# Nanobody mutants against a Coprobacillaceae S1 RNA-binding domain-containing protein

The target is the S1 RNA-binding domain-containing protein from Coprobacillaceae, possibly one domain of it.

Target: MEHRVKVGDIIDVTITGIQPYGAFASLPDHSSGLIHISEISDKFVRSVESFVHVGESIRVKVIDIDEVTHQAKLSLKAMHSAKESTKRA

Starting nanobody, numbered sequentially along the chain: QVQLVESGGGLVQPGGSLRLSCAASRSIFRYSIMGWYRQAPGKERESVASHLRDGDTYYADSVKGRFTISRDNAKNTVYLQMNSLKPEDTAVYYCTTVLPRTEEQSWGQGTQVTVSS

Every effect described here rests on how a structure prediction model scored the interface; the structures are computed too, and nothing was measured in the laboratory.

## I33V, Y58W and P100V

This mutant changed CDR1, CDR2 and CDR3 at once, and it scored above the starting nanobody. Tyr58 had rested against the target's Pro20, Tyr21 and Ile37. Trp58 kept the first two and added a side-chain hydrogen bond to the backbone of Pro20. Val100 touched the target's Phe24 as well as Gln71, where Pro100 had met only Gln71. Val33, shorter than isoleucine, kept Tyr21 but lost Phe24. The larger aromatic at 58 and the added contact at 100 may both have helped, but the mutations were not separated. All three were carried into the parent.

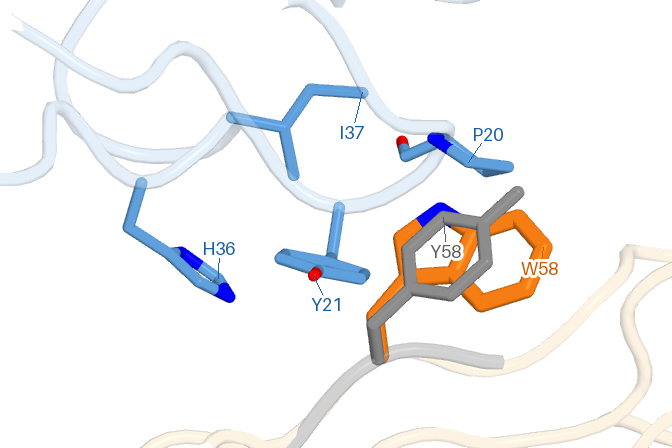
Y58W, with the old side chain in gray, the new one in orange and the target's Pro20, Tyr21, His36 and Ile37 in blue. Throughout, dashed lines are the polar contacts of just the one model drawn; the text goes by what most predictions agree on, which may be fewer bonds.

## L52A, D56F and T57K

With these three neighboring CDR2 mutations, predicted affinity fell sharply. In the parent, Leu52 lay against the target's Tyr21, Leu34 and His36; Ala52 only grazed His36. Asp56 had touched His36 and formed a salt bridge with Lys73. Phe56 reached His36 and Ser38 but, being uncharged, could not replace that salt bridge. The backbone hydrogen bond from residue 57 to His36 was gone, as was Trp58's bond to the backbone of Pro20. Losing both greasy bulk and a charge pair probably hurt, though the shares of the three mutations are unknown. The parent stayed as it was.

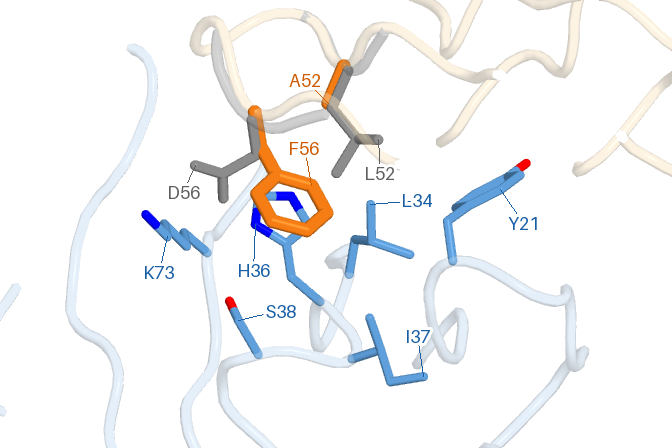
L52A and D56F, shown with the target's Tyr21, Leu34, His36, Ile37, Ser38 and Lys73.

## V98T

This single CDR3 mutation gave a mutant that is predicted to bind better than the parent. Val98 had sat against the target's Phe24, and Thr98, similar in size but more polar, held the same contact. The one new interaction was elsewhere: the binder's Tyr37, a framework residue, formed a side-chain hydrogen bond to the target's Gln19. That bond may have contributed, but the contacts don't show how the mutation led to it. Thr98 joined the parent.

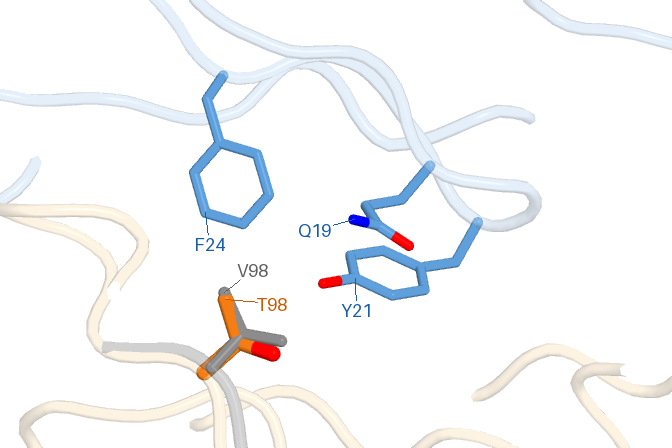
V98T, shown with the target's Gln19, Tyr21 and Phe24.

## V100N

Here valine gave way to asparagine in CDR3, and the mutant scored far below the parent. Val100 had lain against the target's Phe24 and Gln71. For Asn100 the model could not settle on a placement, so there are no new contacts to compare. Since this was the only mutation, the drop belongs to it. A likely reason is polarity: asparagine is close to valine in size but much less suited to a greasy neighbor such as Phe24. Val100 was kept.

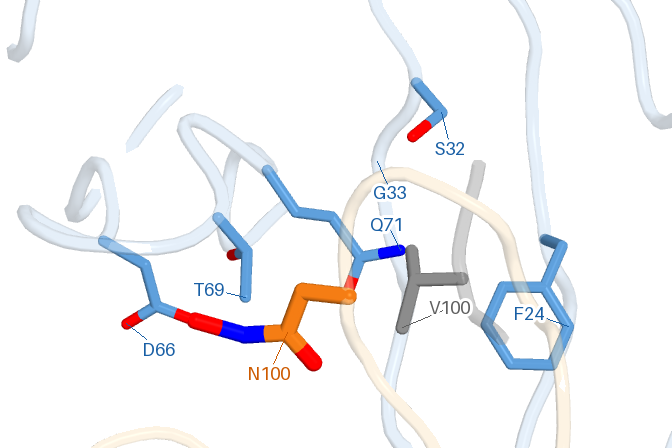
V100N, shown with the target's Phe24, Ser32, Gly33, Asp66, Thr69 and Gln71.

## S50G, L52M and V100N

Two CDR2 mutations were combined with V100N, and the result is expected to be a much weaker binder than the parent. Ser50 had touched the target's Tyr21, Leu52 had covered Tyr21, Leu34 and His36, and Val100 had met Phe24 and Gln71. The model gave no trustworthy arrangement for the mutant. V100N had been enough for a large drop by itself, so it probably accounts for much of this one; what S50G and L52M added can't be told. The parent was unchanged.

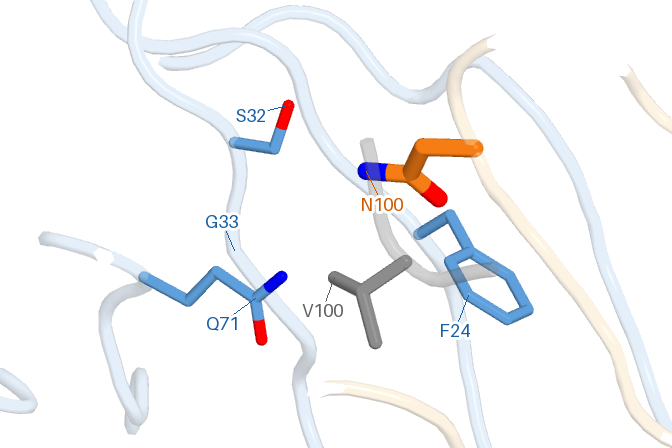
V100N, laid onto the earlier design's pose, with the target's Phe24, Ser32, Gly33 and Gln71.

## W58Y, V100L and E103G

This mutant returned residue 58 to tyrosine and changed two CDR3 positions, and its score landed far below the parent's. Trp58 had rested against the target's Pro20 and Tyr21 and bonded to the backbone of Pro20. Glu103 had touched Thr16 and Phe24, with a side-chain hydrogen bond to Thr16. Glycine has no side chain with which to do either, which may be part of the reason. The predicted complex was too uncertain to read further, and the three mutations can't be told apart. None was kept.

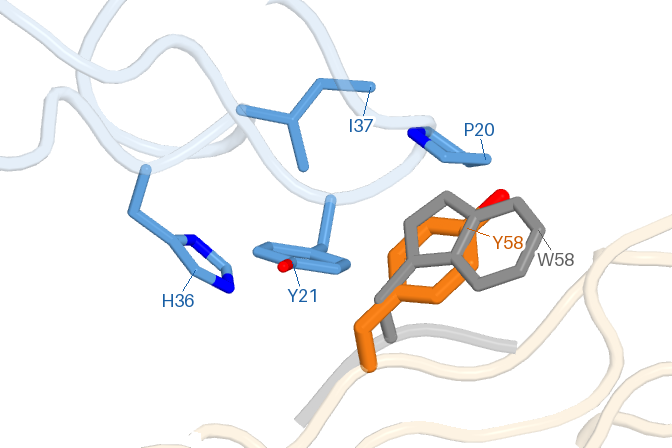
W58Y, shown with the target's Pro20, Tyr21, His36 and Ile37.

## D54S, D56F and T57Q

Three adjacent CDR2 residues were replaced, and predicted affinity dropped a long way. In the parent, Asp54 and Asp56 both formed salt bridges with the target's Lys73, and the backbone of Thr57 bonded to His36. Ser54 and Gln57 made no lasting contact, while Phe56 kept only His36. Arg30 of the binder also lost its salt bridge with Asp66. Val100 gained backbone hydrogen bonds to Ser32 and Gln71 and a contact with Thr69, evidently too little to compensate. Removing both negative charges facing Lys73 is a plausible cause, but the mutations came as a set. The parent kept all three original residues.

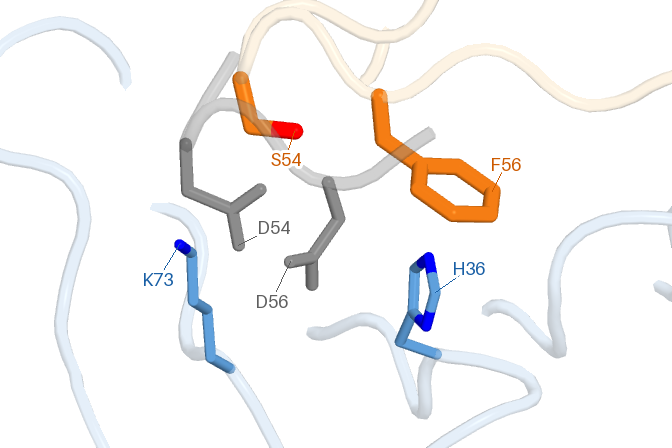
D54S and D56F, shown with the target's His36 and Lys73.

## R53P

Proline replaced arginine in CDR2, and the mutant scored above the parent. This came despite a visible loss: Arg53 had formed a salt bridge with the target's Asp66, whereas Pro53 made only slight contact with Gln71. Arg30 in CDR1 still held its own salt bridge with Asp66 and gained a backbone hydrogen bond to Gln71. Perhaps one arginine is enough for that single acidic residue, which would make the loss affordable; the contacts don't fully explain the gain. Pro53 went into the parent.

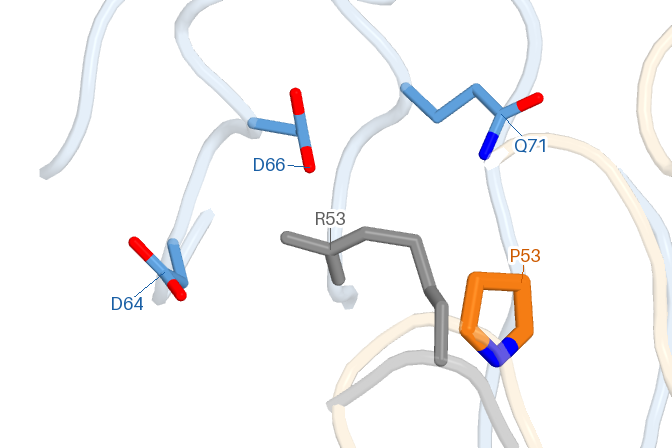
R53P, shown with the target's Asp64, Asp66 and Gln71.

## L52A, W58Y and E103G

These mutations trimmed side chains in CDR2 and CDR3, and the mutant is predicted to bind far worse than the parent. Leu52 had covered the target's Tyr21, Leu34 and His36; Trp58 had held Pro20 and Tyr21; Glu103 had held Thr16 and Phe24. All three replacements are smaller, so lost contact area is a reasonable suspect. No dependable pose came out of the model, however, and no single mutation can be blamed. The parent stood.

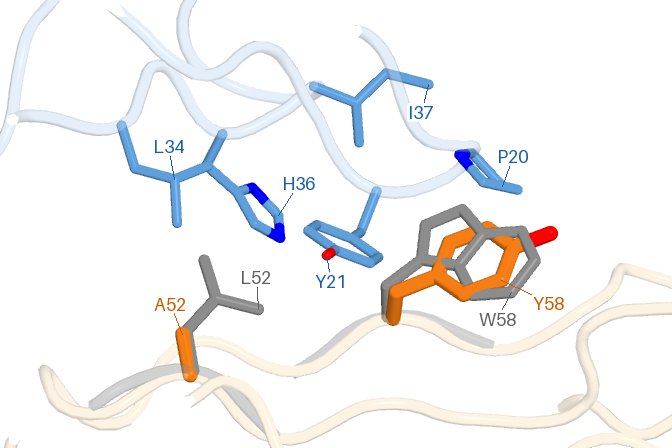
L52A and W58Y, laid onto the earlier design's pose, with the target's Pro20, Tyr21, Leu34, His36 and Ile37.

## L52P, L99V and R101G

One CDR2 and two CDR3 mutations were made together, and the score collapsed relative to the parent. Leu52 was the main contact residue of the three, lying against the target's Tyr21, Leu34 and His36. Leu99 had only brushed Phe24, and Arg101 had only brushed Ser32. That makes L52P the likelier culprit, though this is a guess from the parent's contacts: the mutant's own placement was unreliable. All three mutations were dropped.

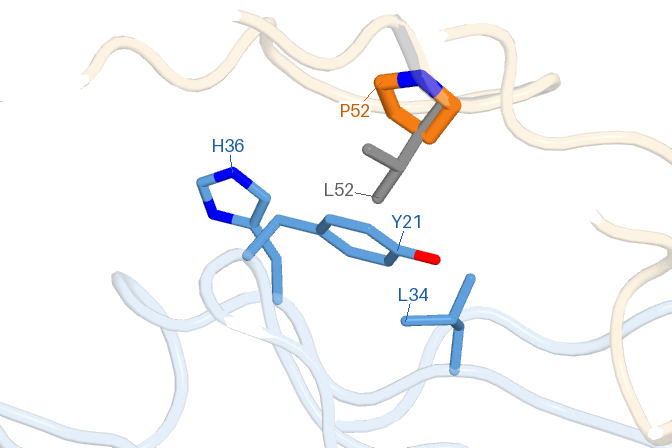
L52P, laid onto the earlier design's pose, with the target's Tyr21, Leu34 and His36.

## Y31F

Removing the hydroxyl group from Tyr31 in CDR1 left the score level with the parent's. Tyr31 had rested against the target's Thr69, and Phe31 did the same. The hydroxyl made no listed hydrogen bond to the target, so its loss would be expected to matter little. The parent kept Tyr31.

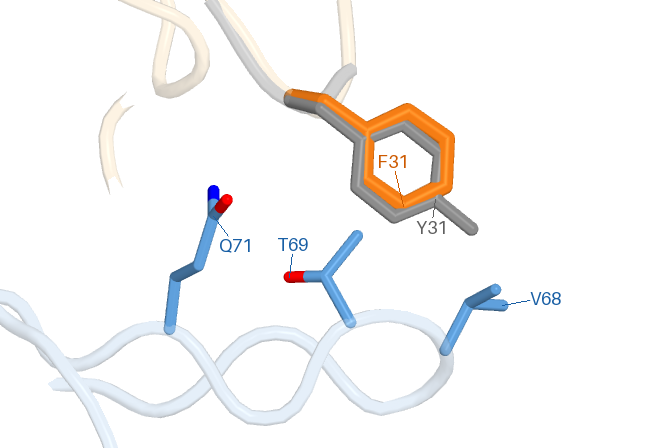
Y31F, shown with the target's Val68, Thr69 and Gln71.

## L52V

On its own, this CDR2 mutation produced a mutant predicted to bind about as well as the parent. Val52 gave up the target's Tyr21 but stayed against Leu34 and His36, and Val100 picked up a contact with Gly33. Valine is smaller than leucine but still greasy, which probably explains why it was tolerated. Leu52 remained in the parent.

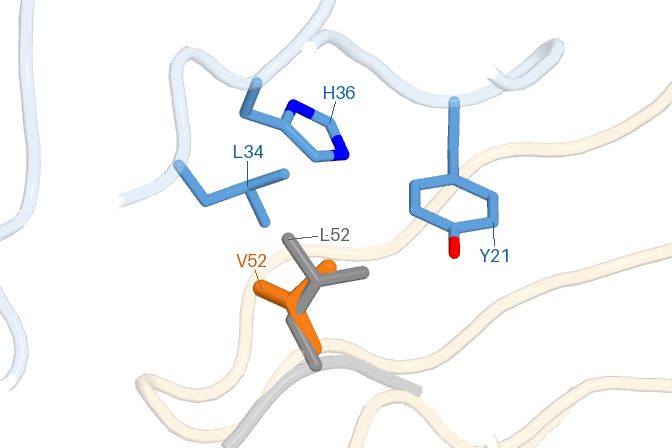
L52V, shown with the target's Tyr21, Leu34 and His36.

## S50Y

A much larger residue went into CDR2 here, yet predicted affinity was essentially unchanged. Ser50 had touched the target's Tyr21, and so did Tyr50; the extra bulk brought no further contact. Tyr37 lost its hydrogen bond to Gln19, the one that had appeared with V98T. Its loss without a drop in score suggests that this bond counts for little by itself. Ser50 stayed.

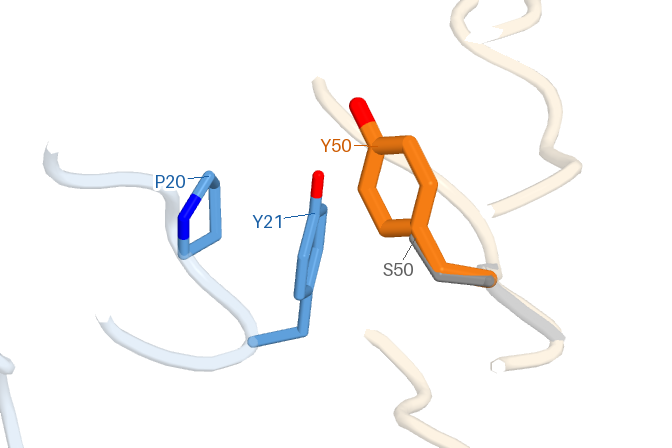
S50Y, shown with the target's Pro20 and Tyr21.

## D54S

Tested alone, this CDR2 mutation scored on a par with the parent. By this stage Asp54 was only skimming the target's Lys73, and Ser54 did likewise, while Val100 gained a contact with Leu34. Asp56 still supplied a negative charge to Lys73, so the charge at 54 may simply have been spare. The parent kept Asp54.

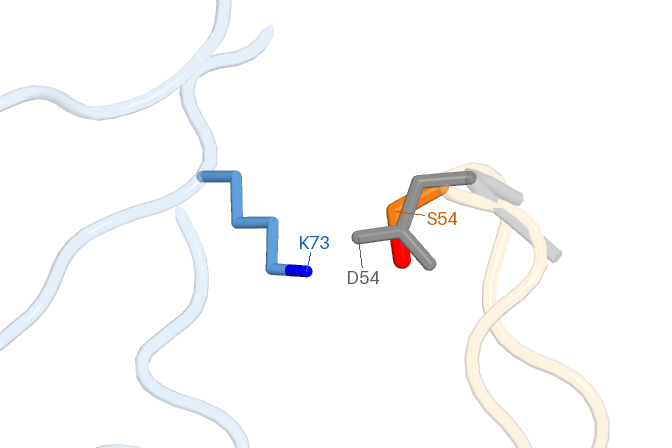
D54S, shown with the target's Lys73.

## R30D

This CDR1 mutation reversed a charge, and the mutant is expected to be a weaker binder than the parent. Arg30 had touched the target's Asp66, Val68 and Thr69, with a salt bridge to Asp66 and a backbone hydrogen bond to Gln71. Asp30 held none of these. Tyr31 moved onto Asp66 and Gln71, and Val100 gained Gly33, without making up the difference. Two negative charges repel, which probably counts against aspartate beside Asp66. Arg30 was retained.

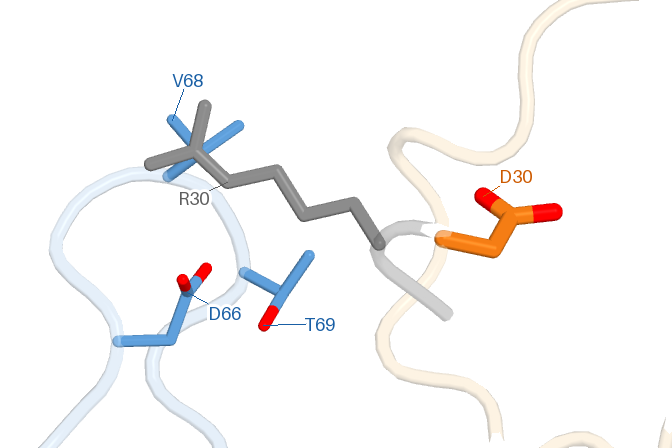
R30D, shown with the target's Asp66, Val68 and Thr69.

## V100L, E103G and Q105L

This CDR3 mutant scored far below the parent. Leu100 lost the target's Phe24 and shifted to Thr69, with a backbone hydrogen bond to Gln71. Gly103 lost Glu103's contacts with Thr16 and Phe24, making only a backbone bond to Gln19. Leu105 gained a contact with Gln19, where Gln105 had made none. Arg101 formed new hydrogen bonds to Thr16 and His30, and Tyr31 gained Val68, but Arg30 lost its salt bridge with Asp66. Less cover over Phe24 may be part of the cause, though the three mutations can't be separated. The parent was left alone.

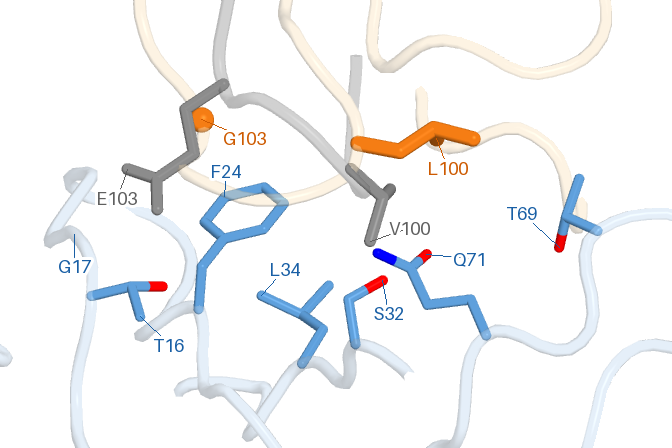
V100L and E103G, shown with the target's Thr16, Gly17, Phe24, Ser32, Leu34, Thr69 and Gln71.

## The best design

The last parent is the best design overall. It carries I33V, R53P, Y58W, V98T and P100V, and is predicted to bind far better than the starting nanobody, through an interface modelled with confidence.

Final nanobody: QVQLVESGGGLVQPGGSLRLSCAASRSIFRYSVMGWYRQAPGKERESVASHLPDGDTWYADSVKGRFTISRDNAKNTVYLQMNSLKPEDTAVYYCTTTLVRTEEQSWGQGTQVTVSS

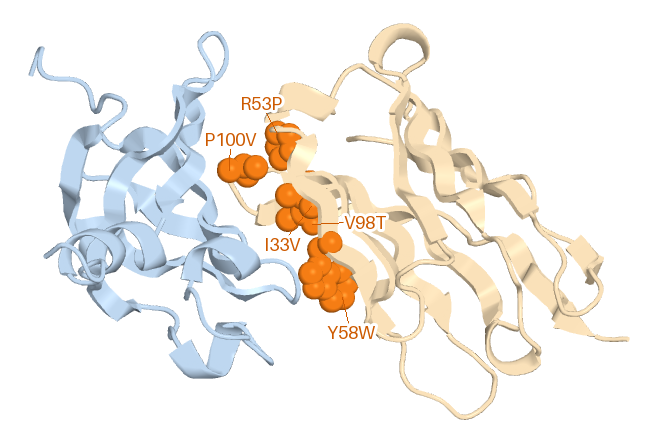
The whole final complex, with the target in pale blue, the binder in pale orange and the side chains that differ from the start as orange spheres.

## What this target wants from a binder

The predictions favor a greasy CDR3 contact on the target's Phe24. Valine at 100 suits it and asparagine clearly does not; leucine failed only alongside E103G, so it remains unsettled. Threonine at 98 scored above valine while touching the same phenylalanine. Glu103, which reaches Thr16 and Phe24, looks worth keeping, although glycine there was never tested alone.

In CDR2, position 52 favors a mid-sized greasy side chain over Leu34 and His36: leucine and valine scored alike, while alanine, methionine and proline appeared only in failing combinations. Tryptophan at 58 is favored for Pro20 and Tyr21, again on evidence from grouped mutations. Asp56 pairs with Lys73, and phenylalanine there failed twice, each time with Thr57 also replaced. Asp54 seems dispensable while Asp56 remains.

Asp66 calls for a positive charge, best supplied by Arg30; aspartate at that position is one to avoid. Position 53 doesn't need a second arginine, and proline scored better. Positions 31 and 50 are forgiving: phenylalanine at 31 and tyrosine at 50 changed little.